Engineer: The starting design is an antibody Fv against an archaeal ferrous iron transport protein A.

Target: MNSRYERLSNAPENLELKIVRINSRNPIVRRKLMDLGLLPGTKVKIVRRAPLGDPIEISVKGYQLSLRICEAEHVIVAENGKVKQHDSTSFPKRR

Starting design: VH: QVQLVESGGGVVQPGRSLRLSCAASGFTVSSYNMHWVRQTPDRGLEWVAIIQSGDGKTFYADSVKGRFTISRDNYKNTLYLQMNSLRAEDTAVYFCARSNPSPRYGLAFDYWGQGTLVTVSS VL: DIQMTQSPSTLSASVGDRVTITCRASQSVSDLLAWYQQKPGKAPKLLIYKASSLYTGVPSRFSGSGSGTEFTLTISGLQPDDFVTYYCLQTTGTATFGQGTKVEIK

The predicted pose of the binder on its target:
Amino acid sequence: MNSRYERLSNAPENLELKIVRINSRNPIVRRKLMDLGLLPGTKVKIVRRAPLGDPIEISVKGYQLSLRICEAEHVIVAENGKVKQHDSTSFPKRR
Amino acid sequence: QVQLVESGGGVVQPGRSLRLSCAASGFTVSSYNMHWVRQTPDRGLEWVAIIQSGDGKTFYADSVKGRFTISRDNYKNTLYLQMNSLRAEDTAVYFCARSNPSPRYGLAFDYWGQGTLVTVSS
Amino acid sequence: DIQMTQSPSTLSASVGDRVTITCRASQSVSDLLAWYQQKPGKAPKLLIYKASSLYTGVPSRFSGSGSGTEFTLTISGLQPDDFVTYYCLQTTGTATFGQGTKVEIK
Repeated sequence: MNSRYERLSNAPENLELKIVRINSRNPIVRRKLMDLGLLPGTKVKIVRRAPLGDPIEISVKGYQLSLRICEAEHVIVAENGKVKQHDSTSFPKRR
Repeated sequence: QVQLVESGGGVVQPGRSLRLSCAASGFTVSSYNMHWVRQTPDRGLEWVAIIQSGDGKTFYADSVKGRFTISRDNYKNTLYLQMNSLRAEDTAVYFCARSNPSPRYGLAFDYWGQGTLVTVSS
Repeated sequence: DIQMTQSPSTLSASVGDRVTITCRASQSVSDLLAWYQQKPGKAPKLLIYKASSLYTGVPSRFSGSGSGTEFTLTISGLQPDDFVTYYCLQTTGTATFGQGTKVEIK
């Protein structure tokens, strides 16, 4: 069972993930991540990490982008396709 | 107590090989990123190689790529640097160092060994 | 490759002085910058990580600031043991050290 939440910064390479939420109190960081297309429900995969672990290159929405660990740590993910969703809620859902 | 102890340095001729060892205690080498860093008076500190925590992916500075190989033995808790085709510019004090793979610590090298001198000369 | 330039290369000061050492990166390294102290014949010792975080056991007279491309190490109230060499390190992508700053007694 891998239904646990995880920060994108800590996720394994080449595992298909789904974004659960953006966990940042800084509205500038939150807006930047959303503008990059990193929204709840979006599929994402880490393609590679730089030698020291930062930045990471991710695949999202048919394109690849480089994401700094200080950005990625705010993106909460779950493994896509192995969890029946809704075990991923830690507070009331938003619609 | 975290400790790193390098050994295997010495004087060798250009074109020859040397293997450095770094014995670790107080932590498990496979749980951390492990590095080799070298230092000379005129070029200062230069990062040489990393073996990443967990799966052990390796990366090298361009100056040593294809000649040096970083590896570890998890049973002996020891890091290695195999240095082939040595050149005069490889003369340096070689340090092993570790970094926490978690980004909250900035990937800084928090513990270093004492260093071992490698001299490449005719 | 990211280049790291430290200034000054050499700094003369007296015990008790407040000194500032700077590092400039050729491109942004975010906050992935560390400061090290190195005494002759010894390995570098971590002072500051993640630009401004004081490493455990390091005296509070050391502080770091900056992000992106400009970073400073400040030593408030130099002590006799502080007259040694300091290096910055960036850890974005690969690792690159600055060329060092030697702090000497005036």

How does it sit?

Analyst: H: and L: mark the heavy and light chains, each numbered sequentially; unprefixed residues are the target's. The Fv surrounds a target loop. H:Ile50 and H:Phe59 cover Pro51, while H:Trp47, H:Ile50 and H:Leu107 meet Leu52. Nearby, H:Lys57 forms a salt bridge with Glu13. All structures and binding effects here are computed, not measured, and may be mistaken.

Engineer: Rate H:F109P with L:G93D. H:Phe109 in CDR-H3 grazes Leu52; L:Gly93 in CDR-L3 makes backbone hydrogen bonds with Leu52 and Asp54.

Analyst: Neutral, the predictions suggest. The proline makes no lasting contact, and L:Asp93 keeps only the Leu52 bond. New hydrogen bonds elsewhere may offset lost packing. The parent sequence stays.

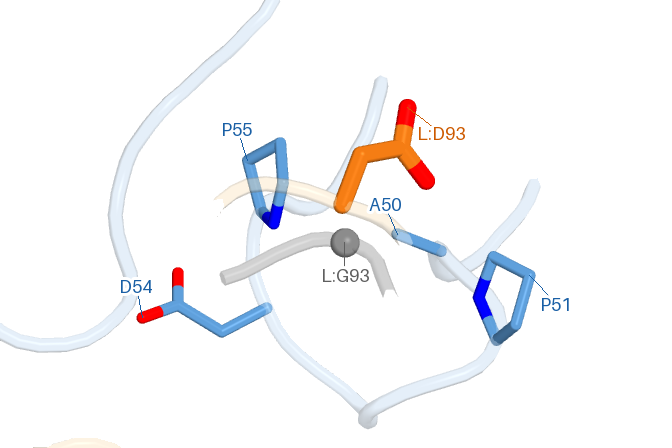
L:G93D near Pro51 and Asp54, with the old side chain gray, the new orange and target residues blue. Throughout, dashed lines are the polar contacts of just the one model drawn; only those that persist from model to model count as bonds in the text.

Engineer: L:Thr94 in CDR-L3 brushes Pro51 and Leu52. Does L:T94Y attach better?

Analyst: Yes, it is predicted to, and becomes the parent sequence. Tyrosine packs against Pro51, probably because aromatic faces suit proline rings. H:Gln52 also gains a hydrogen bond to Ala50.

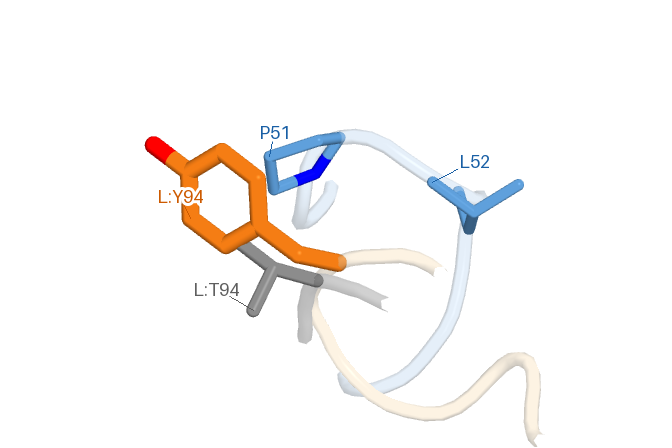
L:T94Y beside Pro51 and Leu52.

Engineer: H:Gln52 in CDR-H2 hydrogen-bonds to the Ala50 and Pro51 backbone. Can H:Q52M out-bind the parent sequence?

Analyst: No, it is predicted to fall far short, with no reliable placement. Methionine cannot replace the amide's hydrogen bonds, which likely anchor the loop.

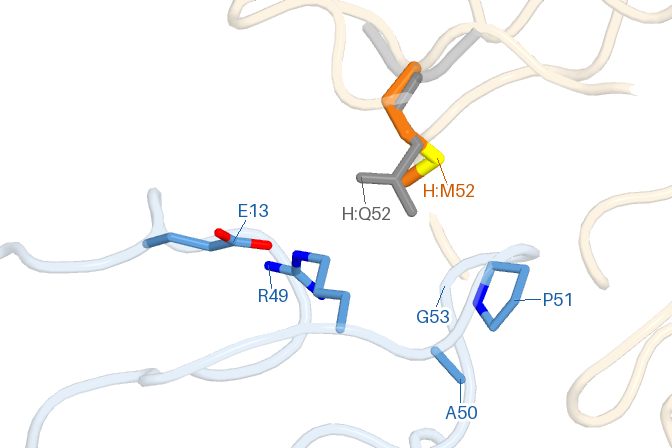
H:Q52M overlaid on the earlier pose, near Ala50 and Pro51.

Engineer: Is H:I50V with L:S30K and L:Y94M weaker or stronger? H:Ile50 in CDR-H2 contacts Pro51 and Leu52, L:Ser30 in CDR-L1 skims Arg68 and Cys70, and L:Tyr94 covers Pro51.

Analyst: Weaker, by prediction, and the pose is uncertain. Reduced packing or lysine repelling Arg68 could each contribute.

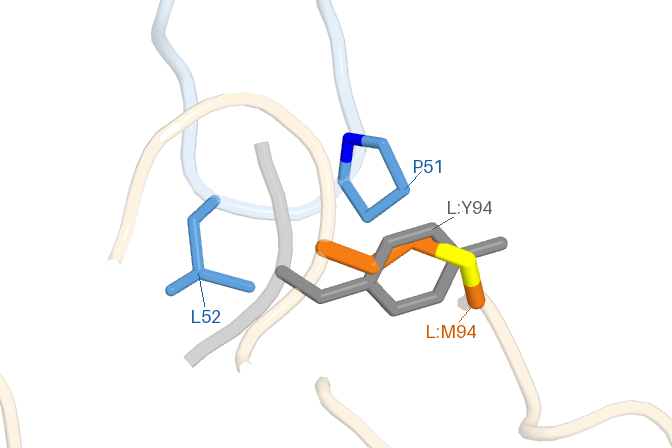
L:Y94M beside Pro51 and Leu52.

Engineer: Rate H:S102P with L:G93L. H:Ser102 in CDR-H3 just reaches Asn10; L:Gly93 has its backbone bonds to the loop.

Analyst: Harmful, as modelled, leaving no dependable pose. Proline may constrain CDR-H3, or leucine may crowd the loop; the effects are inseparable.

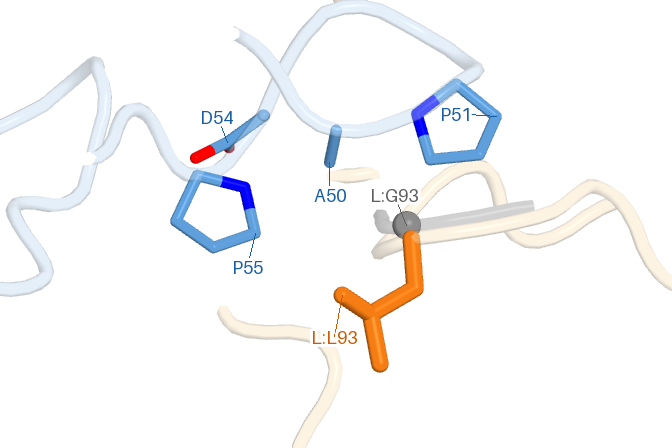
L:G93L near Pro51 and Asp54.

Engineer: H:Asn33 in CDR-H1 grazes Leu52, H:Asp55 in CDR-H2 lies near Glu13, and L:Thr91 in CDR-L3 contacts Leu52. Do H:N33F, H:D55T and L:T91V improve attachment?

Analyst: Yes, in the prediction, and all three carry forward. Phenylalanine covers Leu52 and Gly53, threonine removes a negative charge near Glu13, and valine keeps the Leu52 contact. A more hydrophobic pocket and less repulsion may both help.

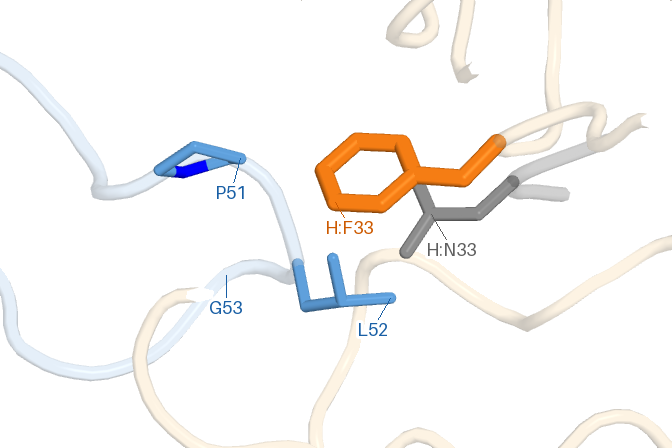
H:N33F beside Leu52 and Gly53.

Engineer: Can H:Q52I with H:F109L and L:T92N beat that? H:Gln52 holds the loop backbone, H:Phe109 now meets Leu52, and L:Thr92 in CDR-L3 hydrogen-bonds to Asp54.

Analyst: No, predicted binding is far worse, without a trustworthy pose. Losing the glutamine's bonds is again plausible, though the other swaps may contribute.

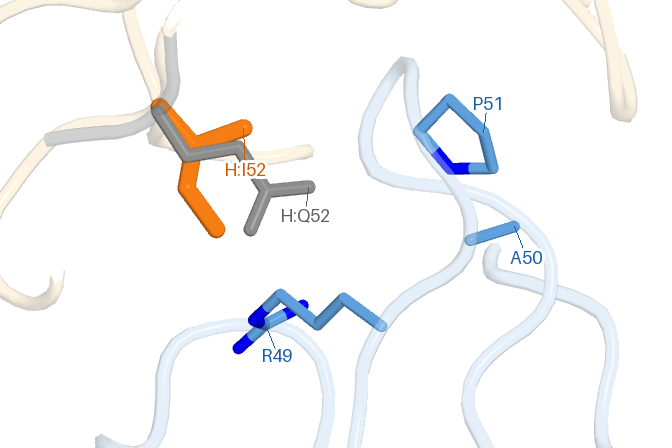
H:Q52I overlaid on the earlier pose, near Ala50 and Pro51.

Engineer: L:Val29 in CDR-L1 lightly touches Arg68. Is L:V29F weaker or stronger?

Analyst: Weaker, the model suggests. Its backbone gains a hydrogen bond to Arg68 while L:Ser28 loses one. That exchange hardly explains the decline.

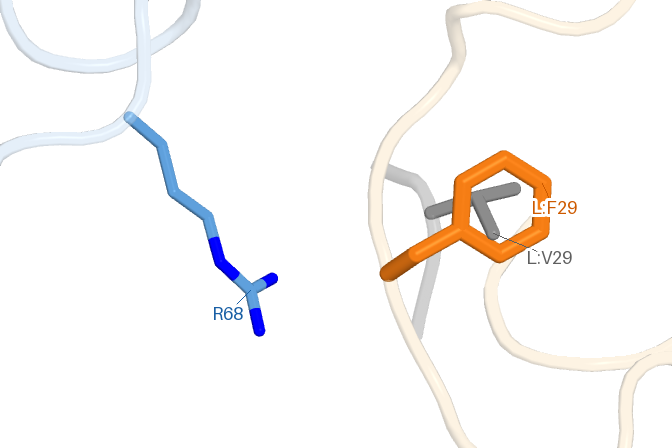
L:V29F near Arg68.

Engineer: Rate L:S30E with L:Y94M. The serine skims Arg68 and Cys70; the tyrosine covers Pro51.

Analyst: Predicted to be harmful. Glutamate forms a salt bridge with Arg68 and methionine still meets Pro51, but L:Ser28 and L:Thr92 lose hydrogen bonds and H:Leu107 leaves Gly53. Those losses, or the missing ring, may outweigh the bridge.

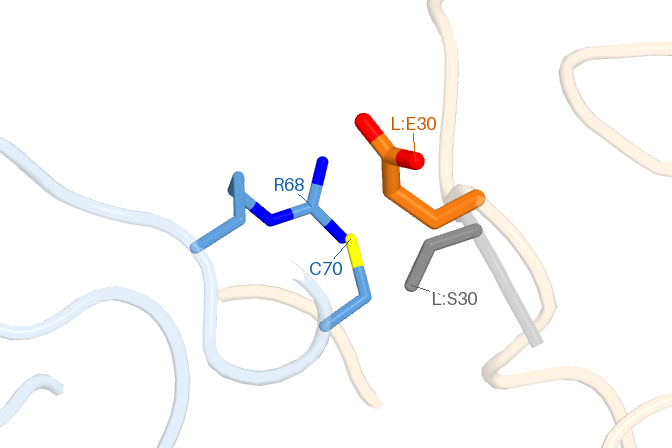
L:S30E near Arg68 and Cys70.

Engineer: Does replacing that same serine through L:S30I improve attachment?

Analyst: No, predicted binding is about as before, so the parent sequence stays. Isoleucine rests against Arg68, perhaps compensating for hydrogen bonds lost at L:Ser28 and L:Thr92.

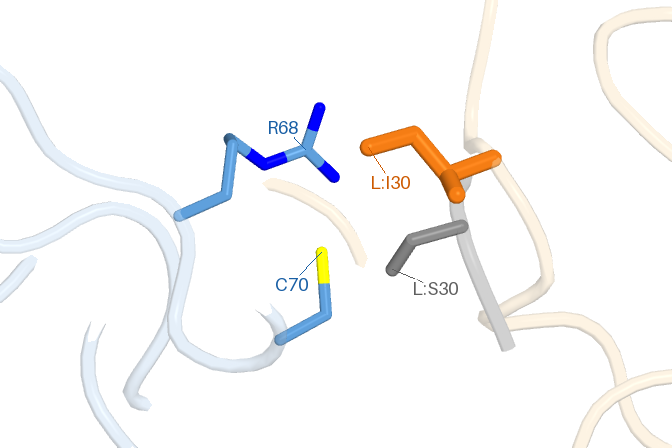
L:S30I near Arg68 and Cys70.

Engineer: H:Leu107 in CDR-H3 lies against Gly53. Can H:L107K out-bind the parent sequence?

Analyst: No, it falls far short in the prediction and has no clear pose. Burying a charge beside the hydrophobic loop tip is probably costly.

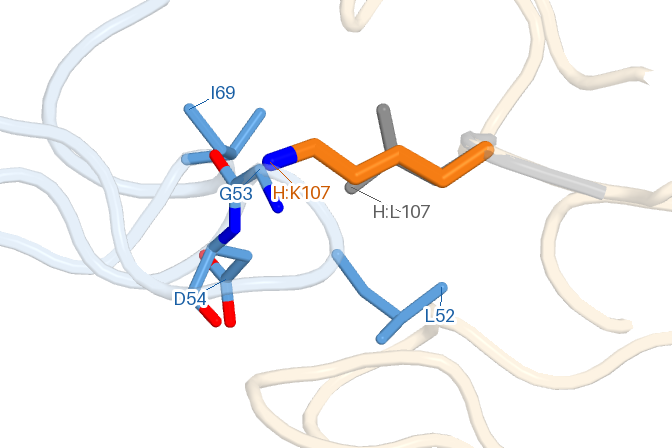
H:L107K overlaid on the earlier pose, near Leu52, Gly53 and Asp54.

Engineer: H:Phe59 in CDR-H2 covers Pro51. Is H:F59W weaker or stronger?

Analyst: Much weaker, as computed, with placement uncertain. Tryptophan is still aromatic, but may be too large here.

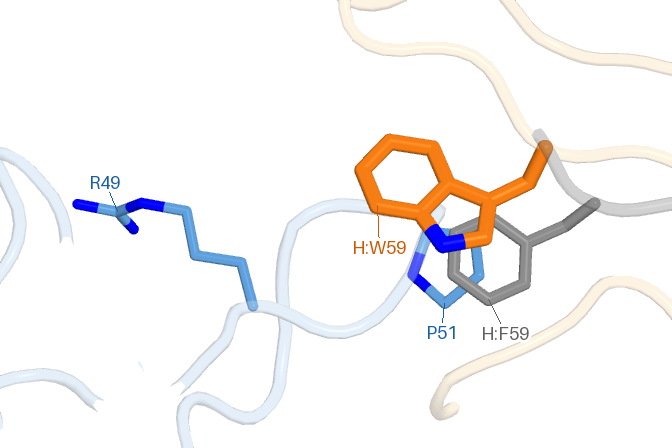
H:F59W beside Arg49 and Pro51.

Engineer: Rate H:I50L, H:L107M and L:L32F together. H:Ile50 contacts Pro51 and Leu52, H:Leu107 meets Gly53, and L:Leu32 in CDR-L1 rests on Asp54.

Analyst: Very harmful, by prediction; no convincing pose emerges. All remain hydrophobic, so altered shape is the likely problem, though no single swap can be blamed.

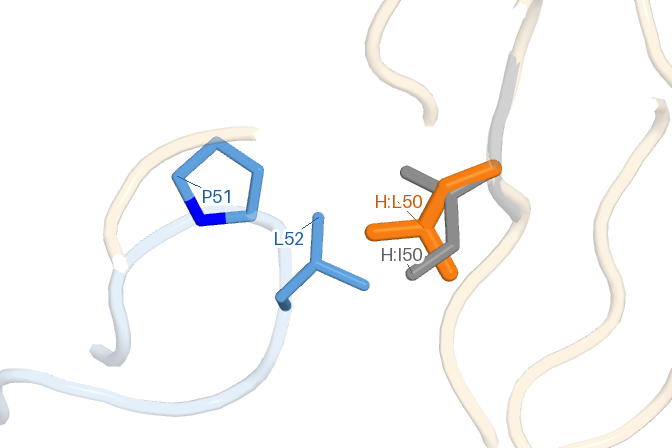
H:I50L overlaid on the earlier pose, beside Pro51 and Leu52.

Engineer: L:Ser30 still skims Arg68 and Cys70, and L:Thr92 bonds to Asp54. Does L:S30D with L:T92F attach better?

Analyst: Yes, it is expected to, and becomes the parent sequence. L:Asp30 and neighboring L:Asp31 form salt bridges with Arg68, while L:Phe92 packs against Pro55 and Arg68. Charge pairing and ring packing may work together. The earlier glutamate variant also had a bridge, so that alone guarantees nothing.

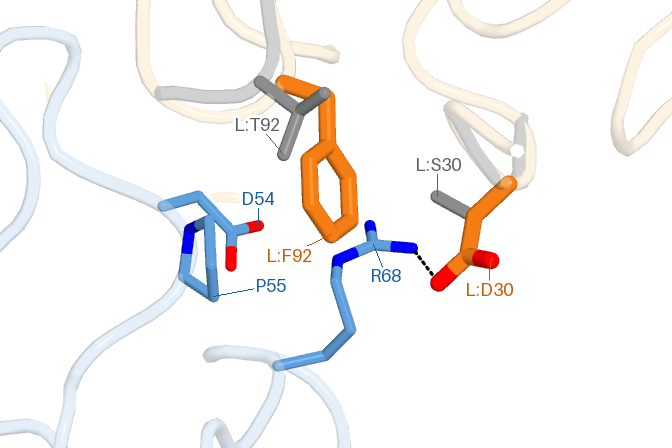
L:T92F and L:S30D near Pro55 and Arg68, with the old binder overlaid on the new pose.

Engineer: Can H:I50F with H:F59W and L:A95L out-bind it? H:Ile50 and H:Phe59 share Pro51; H:Ile50 and CDR-L3's L:Ala95 meet Leu52.

Analyst: No, it is predicted to fall far short and lacks a credible pose. Three larger side chains probably overfill the pocket, and H:F59W already fares badly alone.

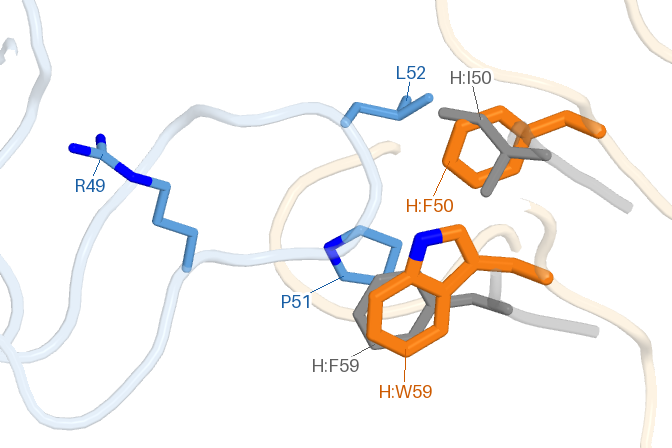
H:I50F and H:F59W near Arg49, Pro51 and Leu52.

Engineer: H:Val29 in CDR-H1, and H:Ser53 and H:Gly56 in CDR-H2, make no persistent target contact. Is H:V29I with H:S53K and H:G56D weaker or stronger?

Analyst: Stronger, in the prediction, so all three carry forward. The new residues make no stable contact either. H:His35 gains packing with Leu52 and H:Pro103 with Glu73, while H:Leu107 leaves Asp54. The effect may be indirect; the contacts leave its cause unclear.

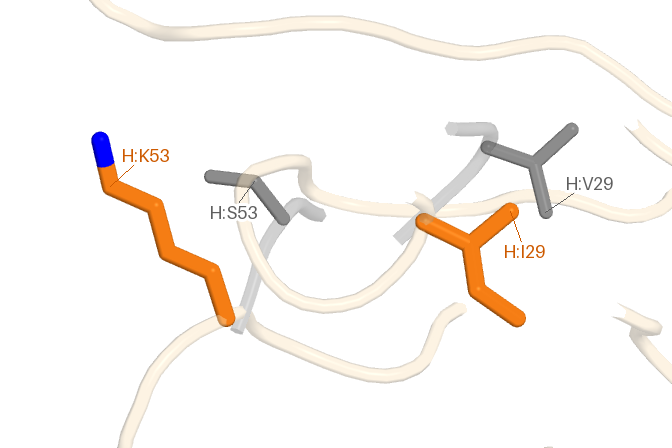
H:V29I and H:S53K, with no target residue close enough to draw.

Engineer: Rate L:V91H. The valine packs against Leu52.

Analyst: Very harmful, as modelled. Histidine only brushes Leu52 and Asp54, and added CDR-H3 contacts do not compensate. A larger, polar ring probably suits this hydrophobic pocket poorly.

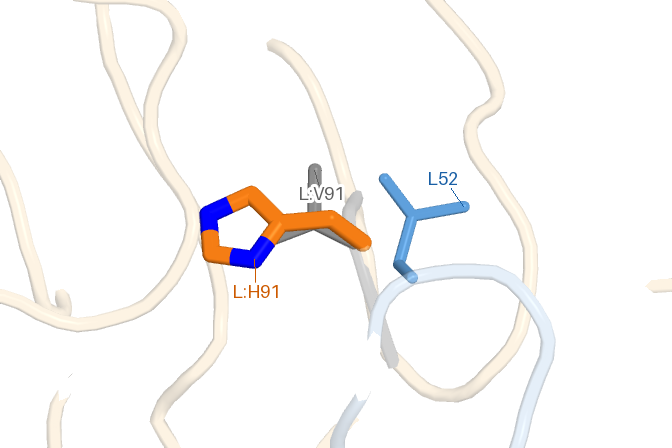
L:V91H beside Leu52.

Engineer: Which design is best overall?

Analyst: The one completed by H:V29I, H:S53K and H:G56D, which also carries L:T94Y, H:N33F, H:D55T, L:T91V, L:S30D and L:T92F. It is predicted to bind far better than the start, with a confidently modelled interface.

Final design: VH: QVQLVESGGGVVQPGRSLRLSCAASGFTISSYFMHWVRQTPDRGLEWVAIIQKGTDKTFYADSVKGRFTISRDNYKNTLYLQMNSLRAEDTAVYFCARSNPSPRYGLAFDYWGQGTLVTVSS VL: DIQMTQSPSTLSASVGDRVTITCRASQSVDDLLAWYQQKPGKAPKLLIYKASSLYTGVPSRFSGSGSGTEFTLTISGLQPDDFVTYYCLQVFGYATFGQGTKVEIK

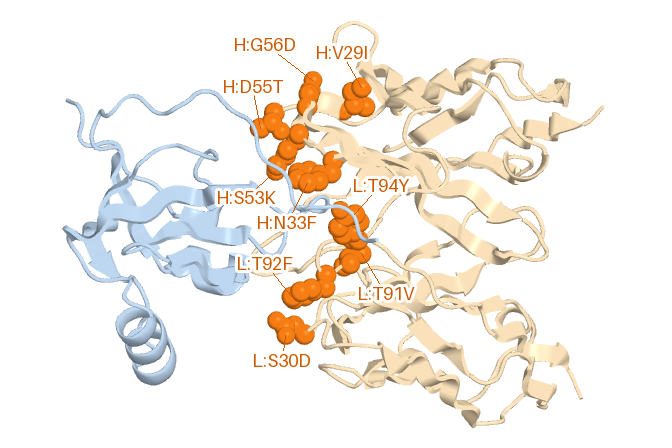
The final complex, target pale blue and binder pale orange, with side chains that differ from the start as orange spheres.

Engineer: What does this target want from a binder?

Analyst: The predictions favor a snug, largely hydrophobic pocket for Leu52, lined by H:Phe33, H:Ile50, H:Leu107, H:Phe109, L:Val91 and L:Ala95, with aromatic H:Phe59 and L:Tyr94 against Pro51. H:Gln52 and L:Gly93 supply hydrogen bonds to the loop backbone. At the rim, they favor aspartates and L:Phe92 around Arg68, and H:Lys57 opposite Glu13, though those contributions are not isolated. They argue against replacing the H:Gln52 amide with a hydrophobic side chain, putting lysine at H:107 or histidine at L:91, and adding bulk at H:59 or L:29.